# Fitting a Nanobody to an Arginine Repressor

A protein surface that mixes charged and nonpolar side chains makes conflicting demands on a binder. Covering nonpolar groups releases ordered water, but covering a charge costs energy unless a partner replaces the water lost. Here the surface belonged to the arginine repressor of the Enterobacter cloacae complex, possibly a single domain of it, and the binder was a nanobody.

Target sequence: MNPQLRPAPDAARTVSEMVVSVEHNSEFILIHTVAGYGRAVARILDYHQLPEILGVVAGSSIVWVAPRVVKRTALVHKQINYFTQNALIFTKNRLH

Starting nanobody: QVQLVESGGGSAQPGGSLRLSCAVSGSNIDIDNMGWFRQAPGKQRELVARIDSDFGTINYADSVKGRFTISRDNGWNTVYLQSNSLKPEDSAVYYCNVFVFLEGTRLLLEYWGQGTQVTVSS

The two are predicted to dock like this:
Amino acid sequence: MNPQLRPAPDAARTVSEMVVSVEHNSEFILIHTVAGYGRAVARILDYHQLPEILGVVAGSSIVWVAPRVVKRTALVHKQINYFTQNALIFTKNRLH
Amino acid sequence: QVQLVESGGGSAQPGGSLRLSCAVSGSNIDIDNMGWFRQAPGKQRELVARIDSDFGTINYADSVKGRFTISRDNGWNTVYLQSNSLKPEDSAVYYCNVFVFLEGTRLLLEYWGQGTQVTVSS
């Protein structure tokens, strides 16, 4: 996470709180999300511009990820797992 | 800055109805999803309903399916929860929850409303 993007002092949570699982079949990766968070997860991935990702498509509870190089799908799967455990979501106006 | 204004809470008899509203305001915001959570004394906060801004996909807690309806206005800045056939176990503080991308920051931000009390009594 880029430290220059620190919001107000409310709690930070990781993207993993929106993620149920990250799976692959050696050709592409599927991220299963908590219902309604697929678009949010996909947009966060797009923002970070991971070079091994060719593209993403979001549904309401799923993100389909195309690896740039199919033979590197397992590597991209690991990169996505690491990303979801470390990328932050900032909570504002918590319990006003 | 993003602000959430909740309204529509109050008291109801069993079998009654309430309509909750949450209006979201702010400049340069892109709302990703909106929903309602609730928390009763001594219990964990739980999802009641959520709606996705792009797909219109709706998710309800099992305990409210068929009784509660989430919707939003055409401007995409207000979410509603029509709560019908209310039961005493629906008594809780109801919180609006919104995820937004602020234009210019490219951050996903989660906002919570202040909460509005719903009380269903005999």

All structures and effects below came from calculations on modelled interfaces, and none was measured. Residues are numbered sequentially along each chain, not by an antibody convention, and CDR1 to CDR3 are the nanobody's variable loops. Each trial mutated the current lead and was compared with it. The first lead was the starting nanobody, which had no reliably predicted position on the target.

## Trial 1: Positions 105, 106 and 110

Mutating threonine 105 to serine, arginine 106 to tyrosine and glutamate 110 to tyrosine was computed to be unfavorable. CDR3 exchanged two charges for aromatic rings, but neither version docked convincingly, so contacts could not explain the result.

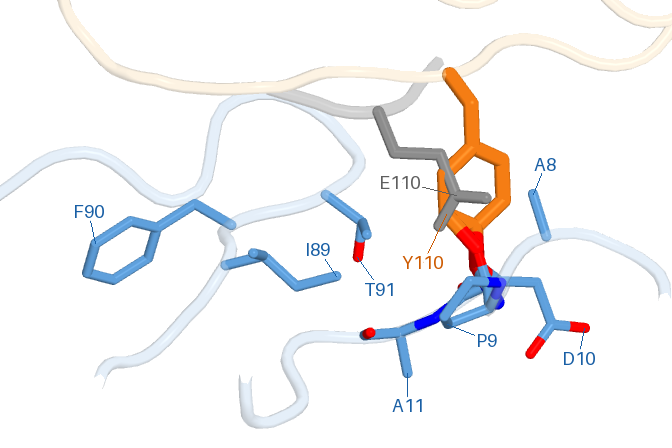
Glutamate 110 to tyrosine near target Ile89, Phe90 and Thr91, with the old side chain gray, the new one orange and target residues blue. Only one of the repeated predictions is pictured each time, with dashes for its possible hydrogen bonds; a bond that most other predictions lack is treated as absent in the text.

## Trial 2: Position 33

Changing asparagine 33 to phenylalanine gave a predicted loss. A large ring replaced a small amide in CDR1, and the nanobody's placement remained uncertain.

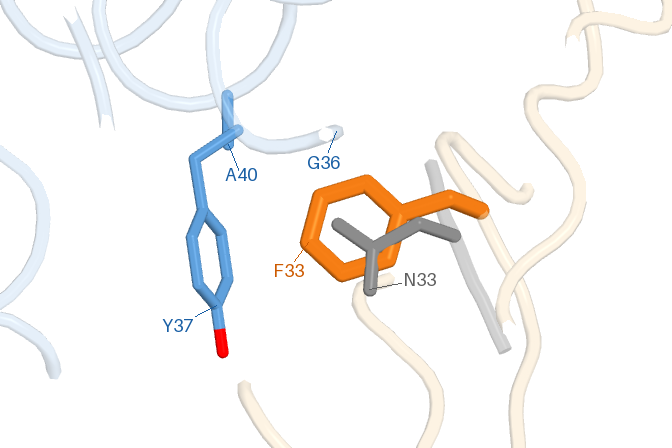
Asparagine 33 to phenylalanine, with target Gly36, Tyr37 and Ala40.

## Trial 3: Positions 32, 99 and 105

The combination of aspartate 32 to proline, phenylalanine 99 to leucine and threonine 105 to proline ranked lower. Prolines restrict the backbone and may have constrained CDR1 and CDR3 unhelpfully, but there was no dependable complex in which to check.

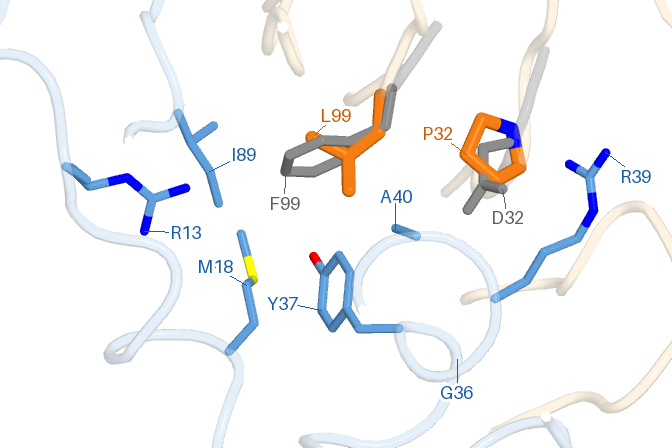
Phenylalanine 99 to leucine and aspartate 32 to proline, with target Met18, Tyr37, Arg39 and Ala40.

## Trial 4: Positions 32 and 108

Aspartate 32 to leucine, with leucine 108 to proline, was predicted to be roughly neutral. Removing a CDR1 charge and stiffening CDR3 left the binding mode unresolved.

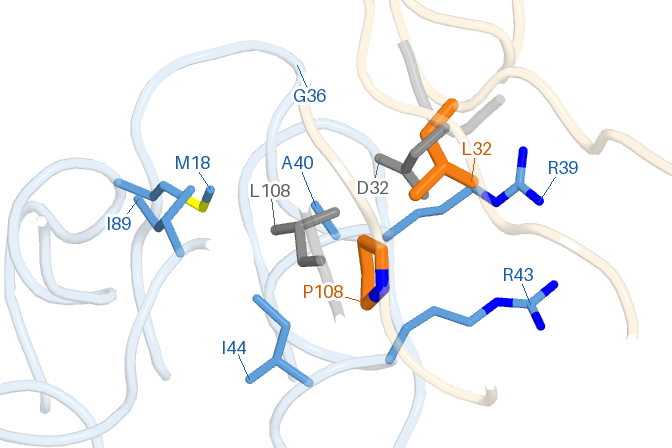
Leucine 108 to proline and aspartate 32 to leucine, with target Ala40, Arg43, Ile44 and Ile89.

## Trial 5: Positions 54 and 55

Aspartate 54 to histidine and phenylalanine 55 to tyrosine made little predicted difference. CDR2 lost an acid and gained a hydroxyl, again without a defined interface.

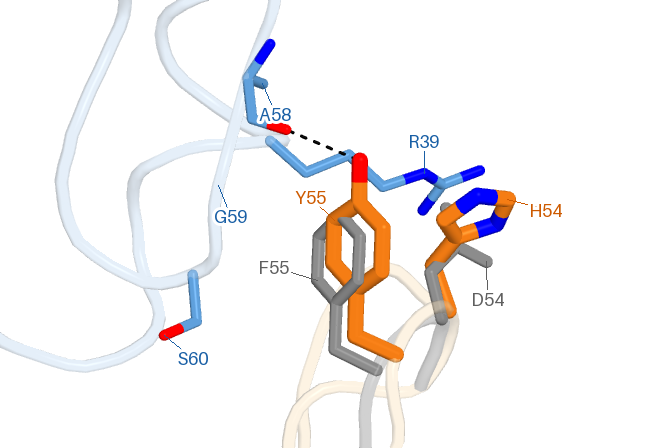
Phenylalanine 55 to tyrosine and aspartate 54 to histidine, with target Arg39, Gly59 and Ser60.

## Trial 6: Positions 55, 97 and 107

For phenylalanine 55 to tyrosine, asparagine 97 to glycine and leucine 107 to phenylalanine, the predicted effect was negative. With no settled placement, the cause was unclear, and the starting nanobody remained the current lead.

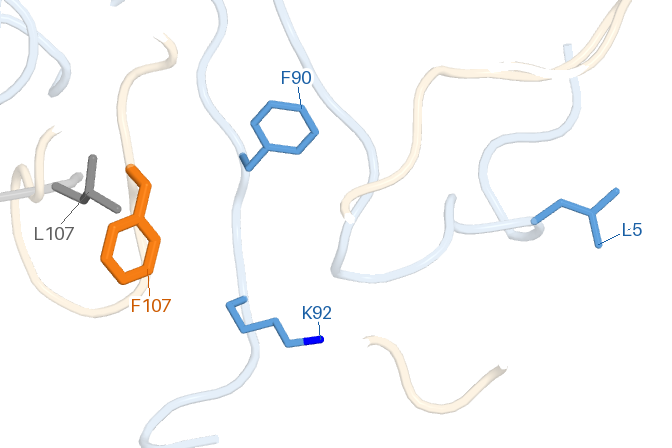
Leucine 107 to phenylalanine, with target Leu5, Phe90 and Lys92.

## Trial 7: Positions 32 and 107

Aspartate 32 to phenylalanine, together with leucine 107 to glutamine, was computed to be favorable. A credible complex now appeared. In CDR1, Phe32 lay against Arg39, Ala40 and Arg43 of a target helix, while Gln107 in CDR3 rested on Phe90 of a target strand.

An aromatic ring can cover both an alanine methyl group and the flat faces of arginines, which plausibly suited this helix. The two contributions could not be separated, and both mutations were carried forward.

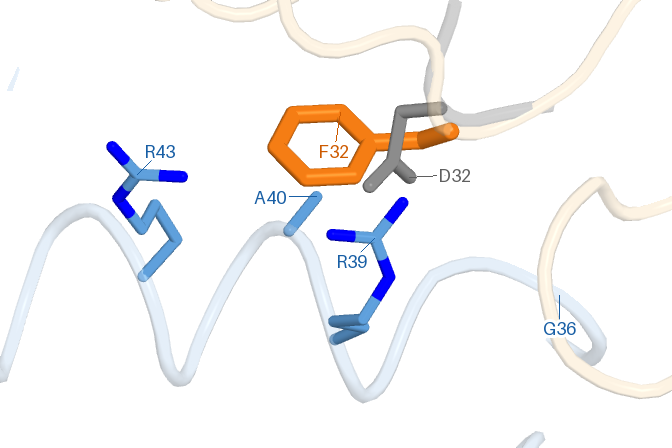
Aspartate 32 to phenylalanine, with target Gly36, Arg39, Ala40 and Arg43.

## Trial 8: Position 109

Shortening leucine 109 to alanine gave a predicted gain. The leucine had packed against target Phe90, whereas the alanine only grazed it. Elsewhere, the nanobody's Thr57 gained a hydrogen bond to target Ser60.

Lost packing would not itself explain an improvement, but the smaller side chain may have let the nanobody seat more comfortably. Ala109 entered the current lead.

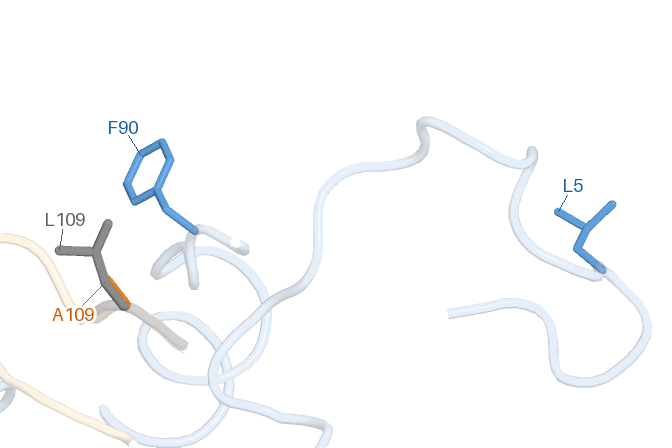
Leucine 109 to alanine, with target Leu5 and Phe90.

## Trial 9: Positions 30, 32 and 101

Aspartate 30 to arginine, phenylalanine 32 to leucine and phenylalanine 101 to leucine were together predicted to be very harmful. The complex lost its defined placement. Asp30 had formed salt bridges with target Arg39 and Arg43, so reversing its charge probably introduced repulsion. Also gone were the ring at 32, which had covered those arginines, and the ring at 101, which had met target Arg43 and Ile44.

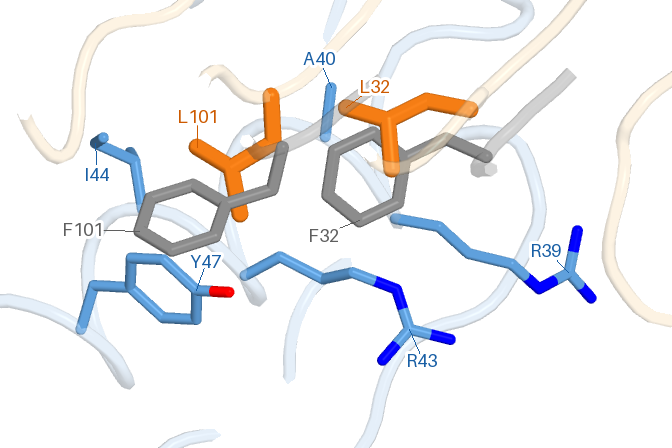
Phenylalanine 32 to leucine and phenylalanine 101 to leucine, with target Arg39, Ala40, Arg43 and Ile44.

## Trial 10: Positions 99 and 110

Phenylalanine 99 to isoleucine and glutamate 110 to isoleucine produced a large predicted loss. No reliable complex remained. Phe99 had occupied a nonpolar patch formed by target Met18, Tyr37, Ala40 and Ile89. Glu110 had paired with target Arg13, and its backbone had hydrogen-bonded to the backbone of target Phe90 and Lys92. Isoleucine offers neither a broad ring nor a charge, and either deficit could have mattered.

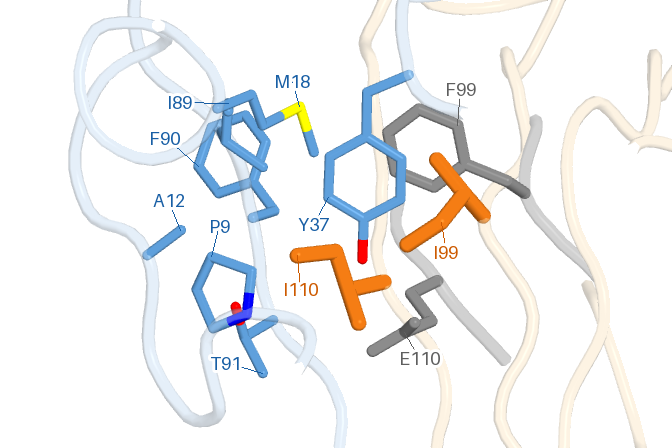
Glutamate 110 to isoleucine and phenylalanine 99 to isoleucine, with target Met18, Tyr37, Ile89 and Phe90.

## Trial 11: Positions 30 and 50

The variant with aspartate 30 to tyrosine and arginine 50 to valine ranked far lower. Its placement became uncertain. Tyrosine could not reproduce the salt bridges from Asp30 to target Arg39 and Arg43. In CDR2, Arg50 had both packed against target Tyr37 and hydrogen-bonded to it, a double role unavailable to the short, nonpolar valine.

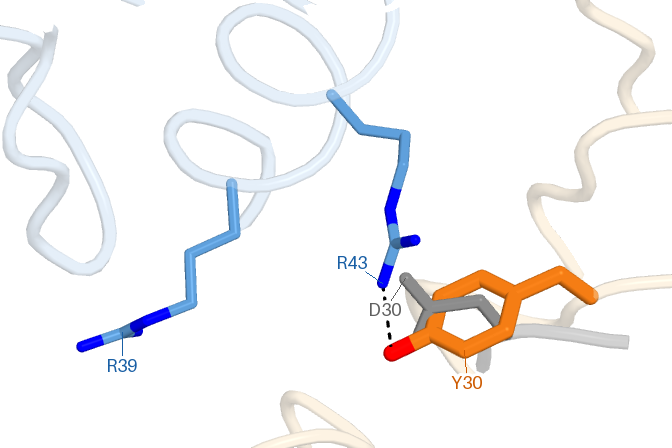
Aspartate 30 to tyrosine, with target Arg39 and Arg43.

## Trial 12: Positions 54 and 106

Aspartate 54 to glutamate, with arginine 106 to asparagine, was computed to be strongly unfavorable. The model no longer settled on a binding mode. Asp54 had made a salt bridge with target Arg39, and Arg106 had lain along target Tyr47 and hydrogen-bonded to it. Both replacements were polar, and glutamate kept the charge, so altered reach may have been the problem at either position.

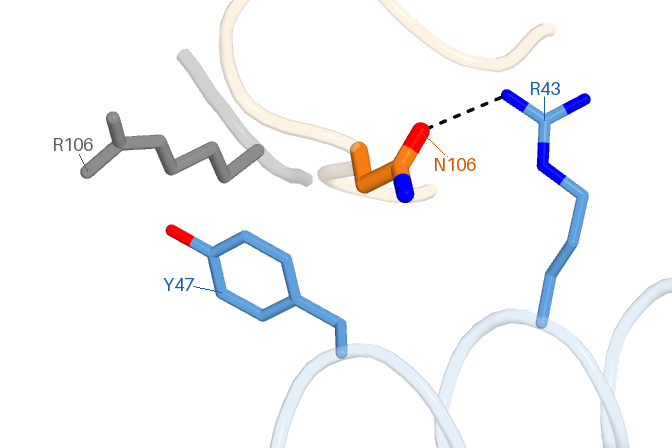
Arginine 106 to asparagine, with target Arg43 and Tyr47.

## Trial 13: Positions 32, 110 and 111

The predicted effect of phenylalanine 32 to glycine, glutamate 110 to leucine and tyrosine 111 to phenylalanine was strongly negative. Again the defined complex disappeared. Glycine left nothing to cover the target helix, and leucine could not pair with target Arg13. Tyr111, which had rested on target Lys92, lost only its hydroxyl and seemed the least likely cause, although this was not tested separately.

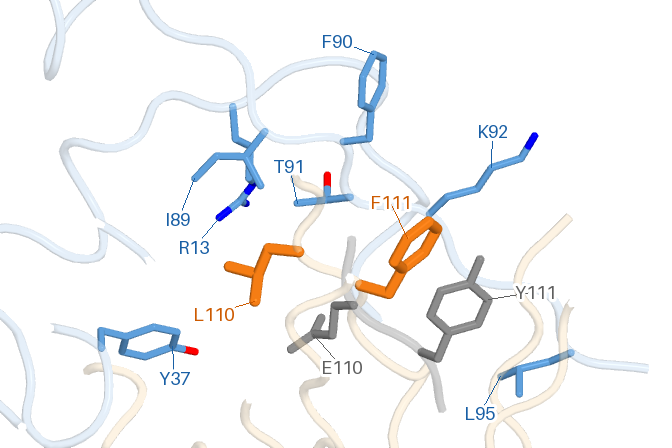
Glutamate 110 to leucine and tyrosine 111 to phenylalanine, with target Arg13, Phe90, Thr91 and Lys92.

## Trial 14: Positions 30 and 109

Aspartate 30 to serine and alanine 109 to aspartate brought a large predicted loss. The nanobody stayed docked, but Ser30 merely brushed target Arg43, where the aspartate had bridged to both Arg39 and Arg43. Asp109 lay against target Lys92 instead of grazing Phe90. The nanobody's Glu110 gained contact with target Thr91, while its Phe99 lost contact with Ala40.

The missing salt bridges were a plausible cause, as was the cost of partly burying a new acid. The design from trial 8 remained the current lead.

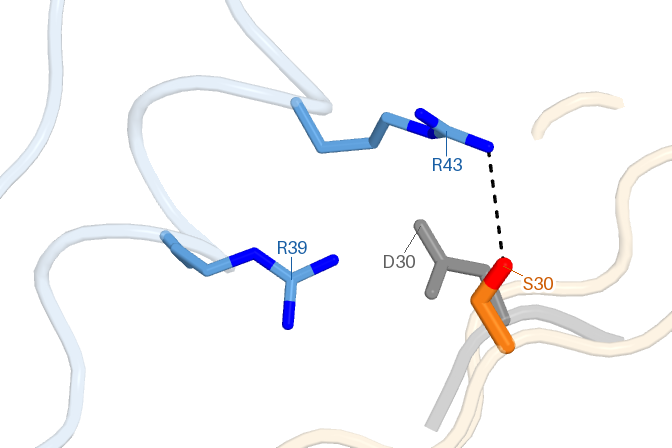
Aspartate 30 to serine, with target Arg39 and Arg43.

## Trial 15: Positions 33, 101 and 103

Asparagine 33 to leucine, phenylalanine 101 to serine and glutamate 103 to proline were jointly predicted to be helpful. The nanobody shifted on the target. Asn33 had touched target Tyr37 and hydrogen-bonded to the Gly36 backbone, whereas Leu33 packed against Arg39 and Ala40. Position 101 traded packing on target Arg43 and Ile44 for hydrogen bonds to Arg43 and Tyr47, and also lay against that tyrosine. Pro103 gave up the glutamate's salt bridge to Arg43 and made no persistent contact.

The nanobody's framework gained contacts, with its Phe37 meeting target Tyr37 and its Leu47 meeting target Ala35 and Gly36. Meanwhile, its Asp30, Ile31 and Phe32 lost their interactions with target Arg39. The new seating apparently outweighed these losses, showing that a salt bridge present in one arrangement could be dispensable in another. All three mutations were kept.

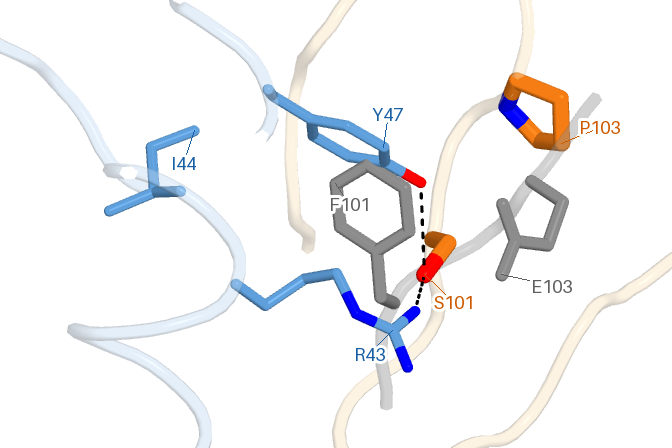
Phenylalanine 101 to serine and glutamate 103 to proline, with target Arg43, Ile44 and Tyr47.

## Trial 16: Positions 28, 105 and 108

With asparagine 28 to glycine, threonine 105 to valine and leucine 108 to isoleucine, the design ranked higher. Positions 28 and 105 made no lasting target contact before or after. Like the leucine, Ile108 packed among target Ala40, Arg43, Ile44, Tyr47 and Ile89 and kept a backbone hydrogen bond with Phe90.

The contact changes lay elsewhere. The nanobody's Arg50, Leu102 and Pro103 gained packing on target Gly36, Phe90 and Tyr47, respectively, while its Leu33 lost Ala40 and its Glu110 lost packing on Tyr37. Subtle loop reshaping may have been responsible, but no single mutation could be credited. This variant became the current lead.

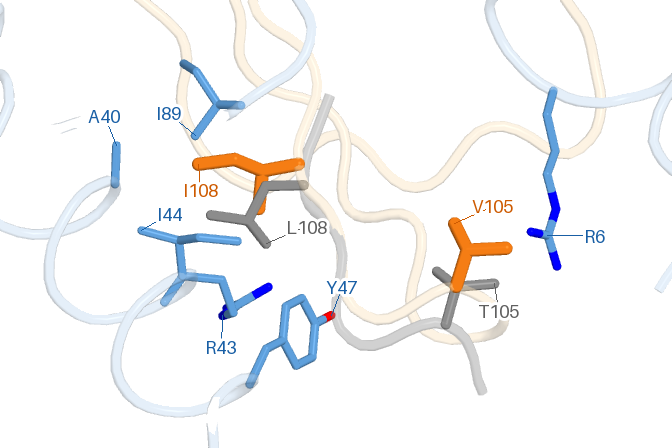
Leucine 108 to isoleucine and threonine 105 to valine, with target Ala40, Arg43, Ile44, Tyr47 and Ile89.

## Trial 17: Position 52

Aspartate 52 to proline was predicted to be very harmful. The proline still touched target Arg39 but could not keep the aspartate's salt bridge. The nanobody also lost the bridge from Asp54 to Arg43, along with packing of Thr57 on Arg39 and Leu47 on Gly36. A new hydrogen bond from its Asn59 to target Ser60 evidently did not compensate. The lost charge and a distorted CDR2 backbone could both have contributed.

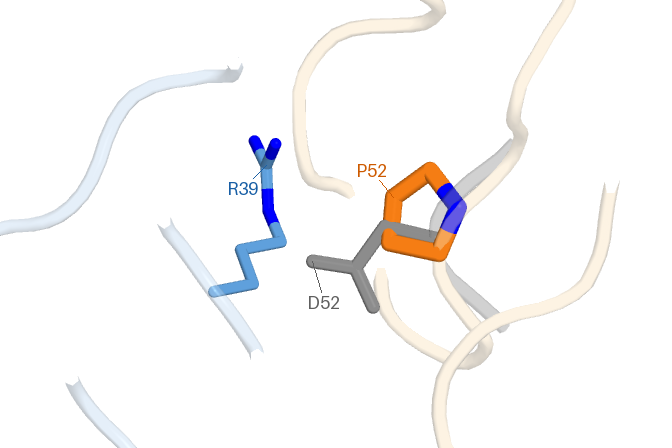
Aspartate 52 to proline, with target Arg39.

## Trial 18: Position 32

Changing phenylalanine 32 to tyrosine was computed to be strongly unfavorable. Phe32 had packed on target Ala40 and Arg43. Tyr32 kept Arg43, left Ala40, and packed on Arg39 while hydrogen-bonding to its backbone.

The nanobody's Leu33 and Glu110 regained packing on target Ala40 and Tyr37. However, its Arg45 lost a hydrogen bond to the target Leu95 backbone, Arg50 lost packing on Gly36, and Phe99 lost Ile89. Accommodating one hydroxyl appeared to disturb the wider interface, and the mutation was not kept.

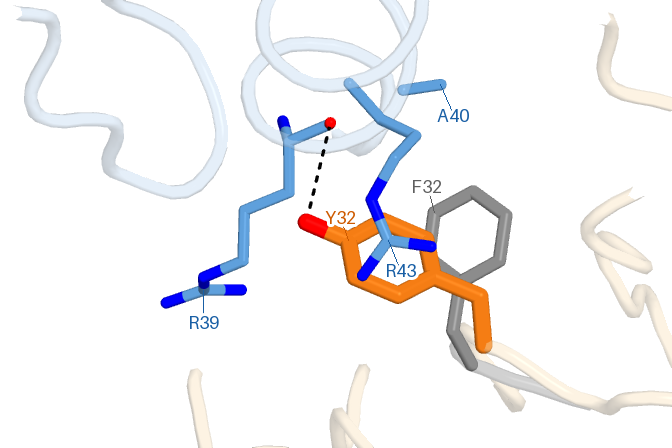
Phenylalanine 32 to tyrosine, with target Arg39, Ala40 and Arg43.

## The resulting design

The best design was that of trial 16, which combined the mutations from trials 7, 8, 15 and 16. It ranked far higher than the starting nanobody and had a confidently predicted interface.

Final nanobody: QVQLVESGGGSAQPGGSLRLSCAVSGSGIDIFLMGWFRQAPGKQRELVARIDSDFGTINYADSVKGRFTISRDNGWNTVYLQSNSLKPEDSAVYYCNVFVSLPGVRQIAEYWGQGTQVTVSS

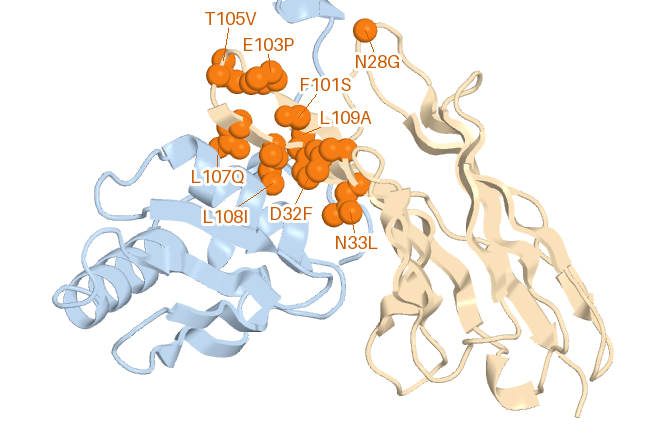
The whole final complex, with the target pale blue, the nanobody pale orange and side chains that differ from the start shown as orange spheres.

## What the predictions favored

The modelled interface centered on the target helix bearing Arg39 and Arg43 and the strand around Phe90. Nonpolar side chains covered this region: the nanobody's Phe99 on Tyr37, Ala40 and Ile89, its Ile108 between helix and strand, and its Phe32 and Leu33 along the helix. The backbone at nanobody positions 108 and 110 paired with the strand, while Leu102 and Gln107 lay on Phe90.

The target's arginines were met by acids, with nanobody Asp52 at Arg39, Asp54 at Arg43 and Glu110 at Arg13. Small, polar Ser101 also hydrogen-bonded to Arg43, and the long Arg106 reached target Tyr47 and Gln49. The nanobody's Arg50 and framework residues Phe37, Arg45, Leu47 and Tyr95 extended the interface over target residues 35 to 37 and Leu95.

The clearest preferences, from single mutations, were for alanine over leucine at 109, aspartate over proline at 52, and phenylalanine over tyrosine at 32. Less directly, the combined mutations argued against removing the ring at 99, the acid at 110 or the arginines at 50 and 106, and against placing a positive charge opposite the target's arginines. The predictions favored close nonpolar packing bordered by complementary charges, and an added hydrogen bond was no advantage when the surrounding fit suffered.